Q: How does a binder grip a surface where oily side chains lie among polar groups and a charged lysine? The target is a bacterial 4-fold beta flower domain-containing protein, and the binder is a nanobody.

Target: MSQDFYDRSGTPIAYTEDGVHVFTFSGQPVGYFHDESLYSYVGKHLGRIANGLIRDNRGQVVFFSSDAVGGPMKPMRQLTPLKGLKRLMPLKSMRQLPPMRPMLANSWSQLSGQQLFF

Starting nanobody: EVQLLESGGGEVQPGGSLRLSCAASGFTIGGYAMSWYRQAPGKQREWVSHIYVDGDTAYAESVKGRFTISRDNAKNTLYLQMSSLRAEDTAVYYCARLDLNQQGITYVWGQGTLVTVKP

The predicted pose of the binder on its target:
Amino acid sequence: MSQDFYDRSGTPIAYTEDGVHVFTFSGQPVGYFHDESLYSYVGKHLGRIANGLIRDNRGQVVFFSSDAVGGPMKPMRQLTPLKGLKRLMPLKSMRQLPPMRPMLANSWSQLSGQQLFF
Amino acid sequence: EVQLLESGGGEVQPGGSLRLSCAASGFTIGGYAMSWYRQAPGKQREWVSHIYVDGDTAYAESVKGRFTISRDNAKNTLYLQMSSLRAEDTAVYYCARLDLNQQGITYVWGQGTLVTVKP
Repeated sequence: MSQDFYDRSGTPIAYTEDGVHVFTFSGQPVGYFHDESLYSYVGKHLGRIANGLIRDNRGQVVFFSSDAVGGPMKPMRQLTPLKGLKRLMPLKSMRQLPPMRPMLANSWSQLSGQQLFF
Repeated sequence: EVQLLESGGGEVQPGGSLRLSCAASGFTIGGYAMSWYRQAPGKQREWVSHIYVDGDTAYAESVKGRFTISRDNAKNTLYLQMSSLRAEDTAVYYCARLDLNQQGITYVWGQGTLVTVKP
């Protein structure tokens, strides 16, 4: 399942083609989904995806996709760049236990996409 | 201008300790993810440790339990406390600020500080 992820400014930041592994448009691996959770390759729980929205661990929206349902008012999406060659994915470290599910907010996170992944 | 300046490297005996510092200027380190990398002669630069914006930390398996990353936002300085040093830890150590934009991950690098663990 292919999705492009846009930040609160409508800037395309990352994408998935298989619904699991997340890359930058230059092809750098930044994370992966497991059960609705987003993880870094070192096993940090970064947030969750539902209804085309990636939310941080406080339930606030960081990214949206073209098919997003709900959440905050979304800007116009900018054109996506050409996808670069995917770099080799790191080995996945042991995942953190997922934190408690937060109340889902209709607001943008104070985290930028950069701050979500790093 | 954004700059990172590492210090605290030197020679140490096996089993010894060092504390590396990375003074940042031109930005506030508490708003950014920061990492340490190292590069031994003739080898590729390798990731050592990372501190996330929220303060969580991560370590390469080879340094877990021996190295501790931390930051002092008031001094705008990143640290790497190294203990139980081994010969294979000999390298130039670099701090880095990571950025992510639509072109991918980019880095601001320091100039590095040399750590030598004598055999």

A: It has to cover the oily parts while leaving polar groups with partners or water. Every structure and outcome here is computed, not measured. Numbering runs sequentially along each chain, without an antibody scheme.

Q: The binder's Q102, in CDR3, rests against target T11. Would binding suffer with Q102S?

A: No, it is predicted to hold steady. Serine touches target P12 instead, perhaps an even trade. The starting design stays.

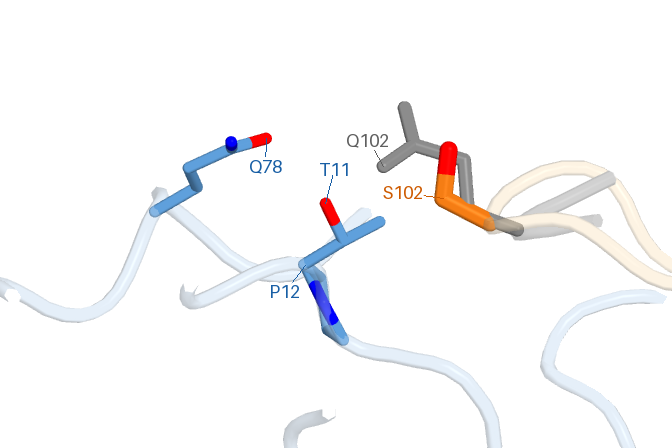
Q102S near target T11, P12 and Q78, with the old side chain gray, the new one orange and target residues blue. In every panel, a dashed line is a polar contact in that particular model; only those that persist from model to model count as bonds in the text.

Q: In CDR2, Y52 hydrogen-bonds to target S40 and lies against K44 and F118. Would Y52V bind better or worse?

A: Far worse, by prediction, so it is dropped. No reliable pose emerges; valine probably cannot fill the ring's space.

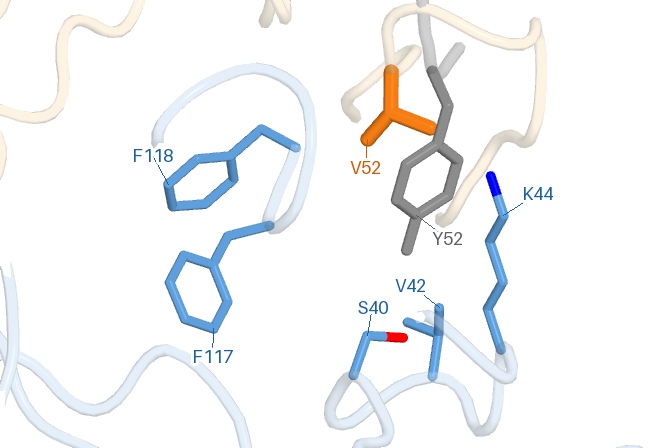
Y52V near target S40, K44 and F118.

Q: Nearby D54 forms a salt bridge with target K44. With D54P, does the binder hold on differently?

A: Yes, its predicted hold falls sharply, with no dependable pose. Losing the charge or constraining the loop could be responsible. D54 stays.

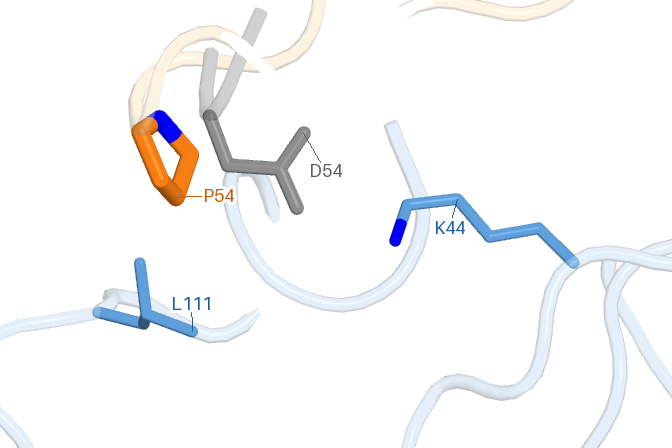
D54P near target K44 and L111.

Q: Y52F removes the hydroxyl that bonds to target S40, while Q103Y alters a CDR3 residue whose backbone bonds to target S26. Would binding suffer with both?

A: No, predicted binding improves greatly, making this the best design so far. F52 keeps target K44 and F118 and adds V42, while Y103 keeps its backbone bond and reaches target P81. More nonpolar contact may help, though neither edit is isolated.

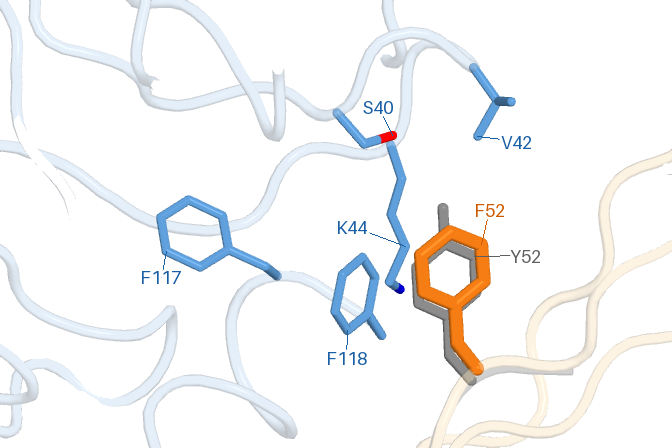
Y52F near target S40, V42, K44 and F118.

Q: V53 in CDR2 touches target Q115 and shares a backbone hydrogen bond with F118. Would V53A bind better or worse than the best design so far?

A: Better, as modelled, and it is carried forward. Both contacts persist, so they don't explain the gain. Valine's branch beside the backbone may fit awkwardly.

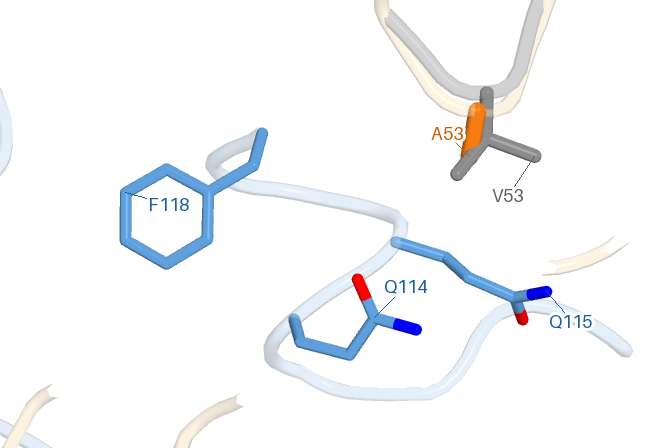
V53A near target Q114, Q115 and F118.

Q: F52 sits against target V42, K44 and F118. I105 in CDR3 contacts target Q28, V30 and F118. Do F52G and I105P together change the hold?

A: Yes, the predicted hold is much weaker, with no trustworthy pose, and the pair is discarded. Glycine removes the ring and proline may disrupt the backbone bond to target Q28; either could be responsible.

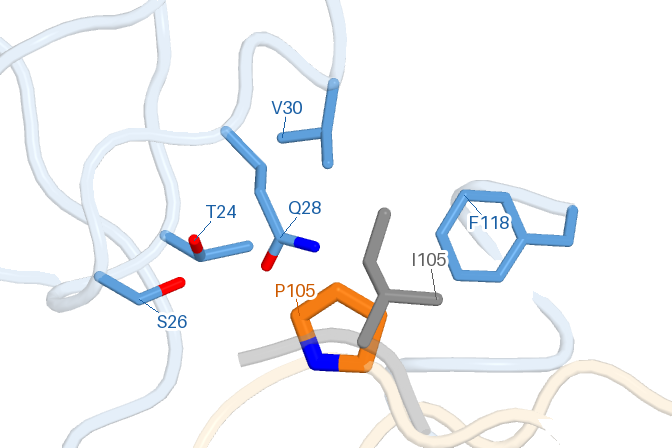
I105P overlaid on the earlier design's pose, near target Q28, V30 and F118.

Q: G31 in CDR1 bonds through its backbone to target Q114 and Q115. Would binding suffer with G31N plus F52Y, which restores the hydroxyl on the ring beside target V42?

A: Yes, predicted binding suffers, so neither is kept. N31 only grazes those glutamines, and Y52 regains target S40 but loses V42. Either loss might outweigh the recovered hydrogen bond.

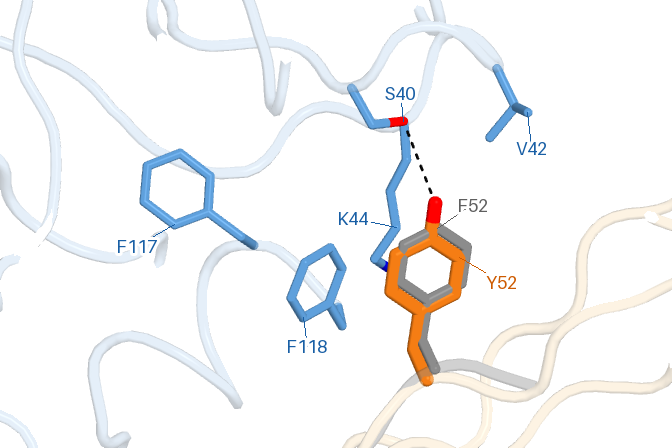
F52Y near target S40, V42, K44 and F118.

Q: L98 in CDR3 leans on target F118. Would L98S bind better or worse?

A: Worse, in the prediction, so L98 stays. Serine still touches F118, but a small polar group probably covers that ring less well.

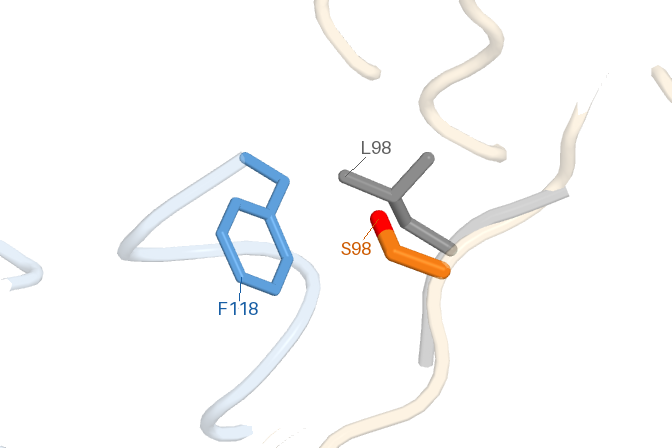
L98S near target F118.

Q: Y103 meets target P81 and bonds to S26. Does the Y103F variant hold on differently?

A: Not really; the computed hold is similar, and Y103 stays. Both contacts survive, suggesting the hydroxyl adds little.

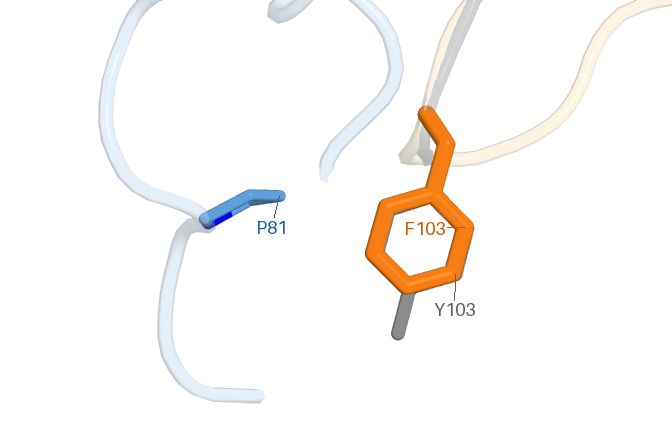
Y103F near target P81.

Q: D54N neutralizes the binder's aspartate facing target K44, and I105W enlarges the side chain against target Q28, V30 and F118. Would binding suffer with both?

A: Yes, severely, by prediction, and both are dropped. Without a credible pose, the lost salt bridge and crowding by tryptophan are both just possible causes.

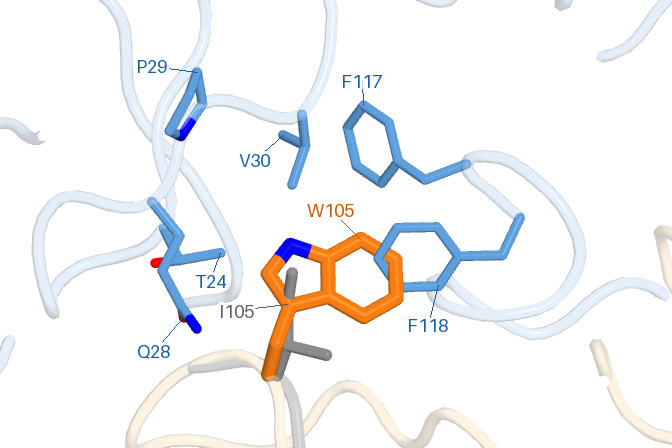
I105W overlaid on the earlier design's pose, near target Q28, V30 and F118.

Q: F52E replaces the ring against target V42, K44 and F118, and A53I enlarges the residue beside target Q115. Would this variant bind better or worse?

A: Far worse, as computed, so it is set aside. E52 forms a salt bridge with K44 but loses the ring's packing. I53 touches Q115 and F118 without the backbone bond, and binder L100 loses target F117 and F118. The charge pair apparently cannot compensate, though the blame can't be divided between the edits.

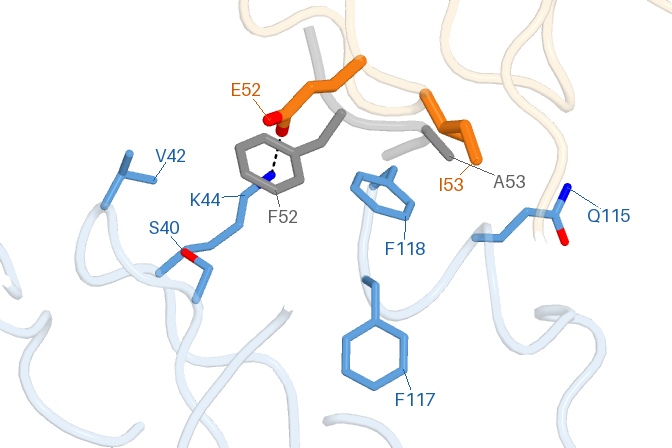
F52E and A53I near target V42, K44, Q115 and F118.

Q: A53 touches target Q115 and bonds to the F118 backbone. Does A53N change the hold?

A: Not appreciably, in the prediction, so A53 stays. Asparagine keeps both contacts and adds a hydrogen bond to Q115, which may merely replace bonds to water.

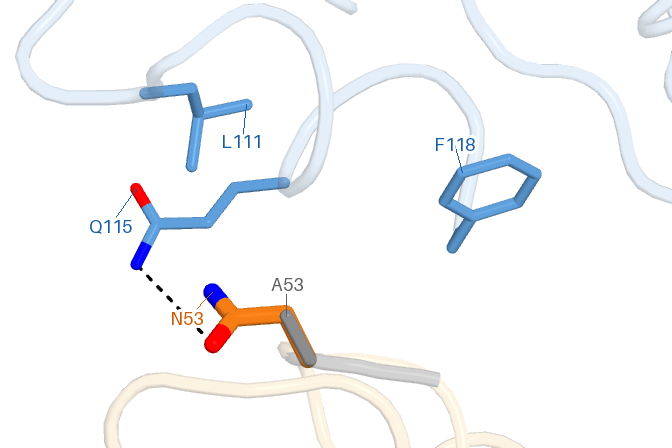
A53N near target L111, Q115 and F118.

Q: Would binding suffer with A53W, putting a large ring at that same spot beside target Q115?

A: No, it is predicted to improve, and this becomes the best design so far. W53 keeps alanine's contacts and reaches target L111, probably covering more oily surface without branching beside the backbone.

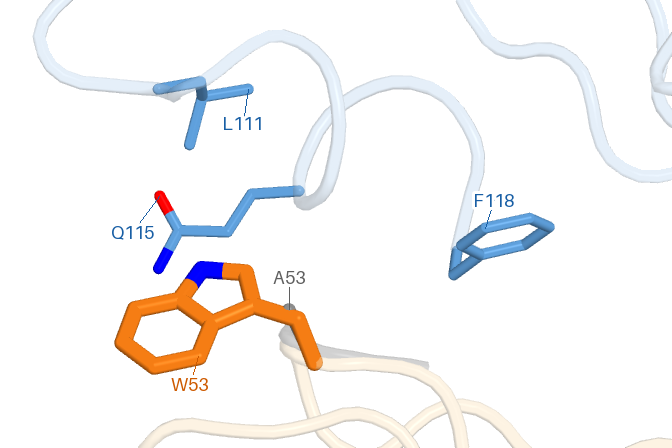
A53W near target L111, Q115 and F118.

Q: In CDR3, D99 only brushes target Q114, and G104 skims T24, S26 and Q28. Would D99G with G104A bind better or worse?

A: Neither; predicted binding is about the same, and the pair isn't kept. Both positions remain marginal. Binder Y103 gains backbone bonds with target F25 and S26 while binder Q102 loses P12, with no evident net benefit.

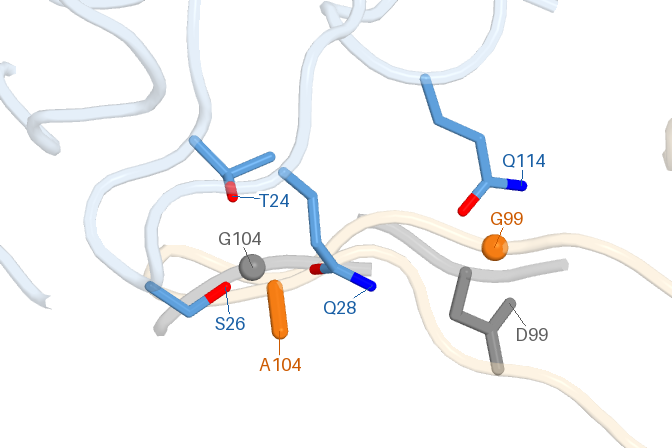
G104A and D99G near target T24, S26, Q28 and Q114.

Q: If F52W enlarges the ring against target V42, K44 and F118, does the binder hold on differently?

A: Yes, its modelled hold weakens, so F52 stays. Tryptophan keeps those contacts and adds hydrogen bonds to the target backbone at F117 and F118. The contacts don't explain the loss; the larger ring may strain the fit.

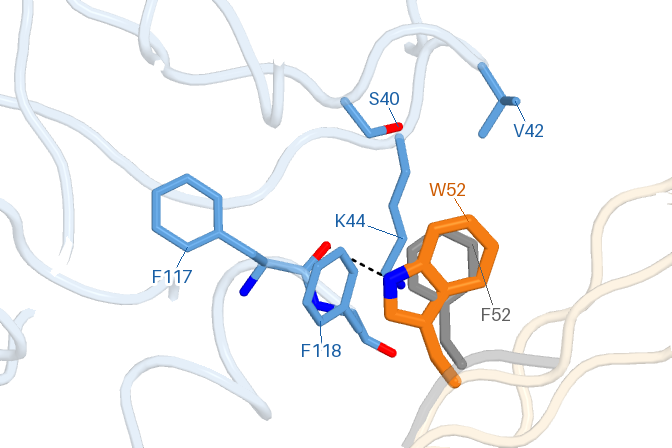
F52W near target V42, K44, F117 and F118.

Q: Would binding suffer if Y103N removes the ring resting on target P81?

A: No, it is expected to hold steady, and Y103 stays. Asparagine loses P81 and the bond to target S26, which it now scarcely reaches, so those contacts seem dispensable.

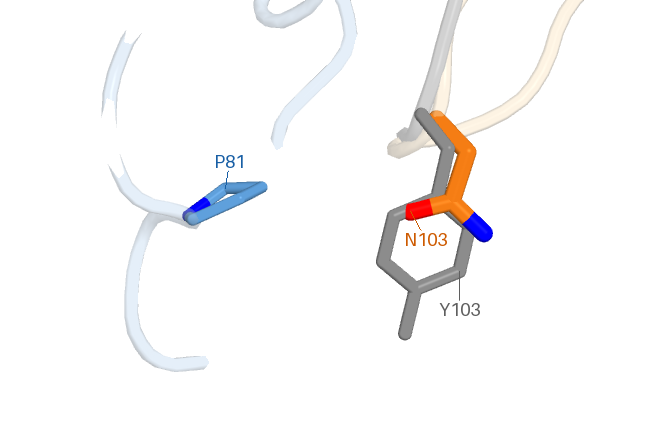
Y103N near target P81.

Q: Which design is best overall?

A: The one carrying Y52F, V53W and Q103Y. It is predicted to bind far better than the start, with a confidently modelled interface.

Final nanobody: EVQLLESGGGEVQPGGSLRLSCAASGFTIGGYAMSWYRQAPGKQREWVSHIFWDGDTAYAESVKGRFTISRDNAKNTLYLQMSSLRAEDTAVYYCARLDLNQYGITYVWGQGTLVTVKP

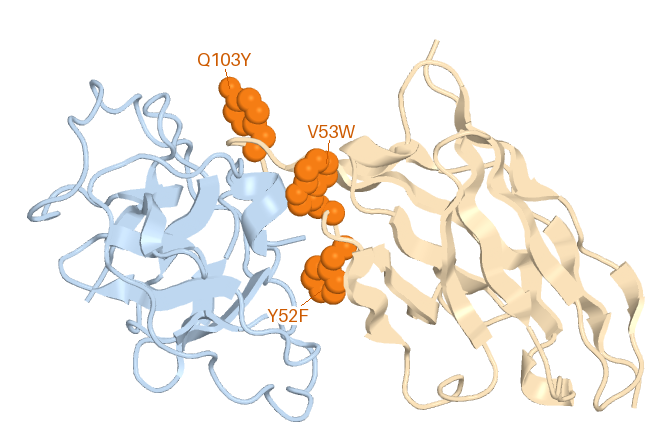
The final complex, with the target pale blue, the binder pale orange and side chains that differ from the start as orange spheres.

Q: What does this target want from a binder?

A: The predictions favor nonpolar cover around target F118, supplied by binder A33, F52, L98, L100 and I105. In CDR2, they favor phenylalanine at 52, tryptophan at 53 reaching target L111 with its backbone bond to F118 intact, and aspartate at 54, which joins D56 in pairing with target K44. Binder positions 102 and 103 appear tolerant, as do 99 and 104 when changed together.

They disfavor valine or tryptophan at 52, proline at 54 and serine at 98. Glycine or glutamate at 52 and proline or tryptophan at 105 are suspect, though seen only alongside other edits. Overall, well-fitted nonpolar contact seems to count for more here than extra hydrogen bonds.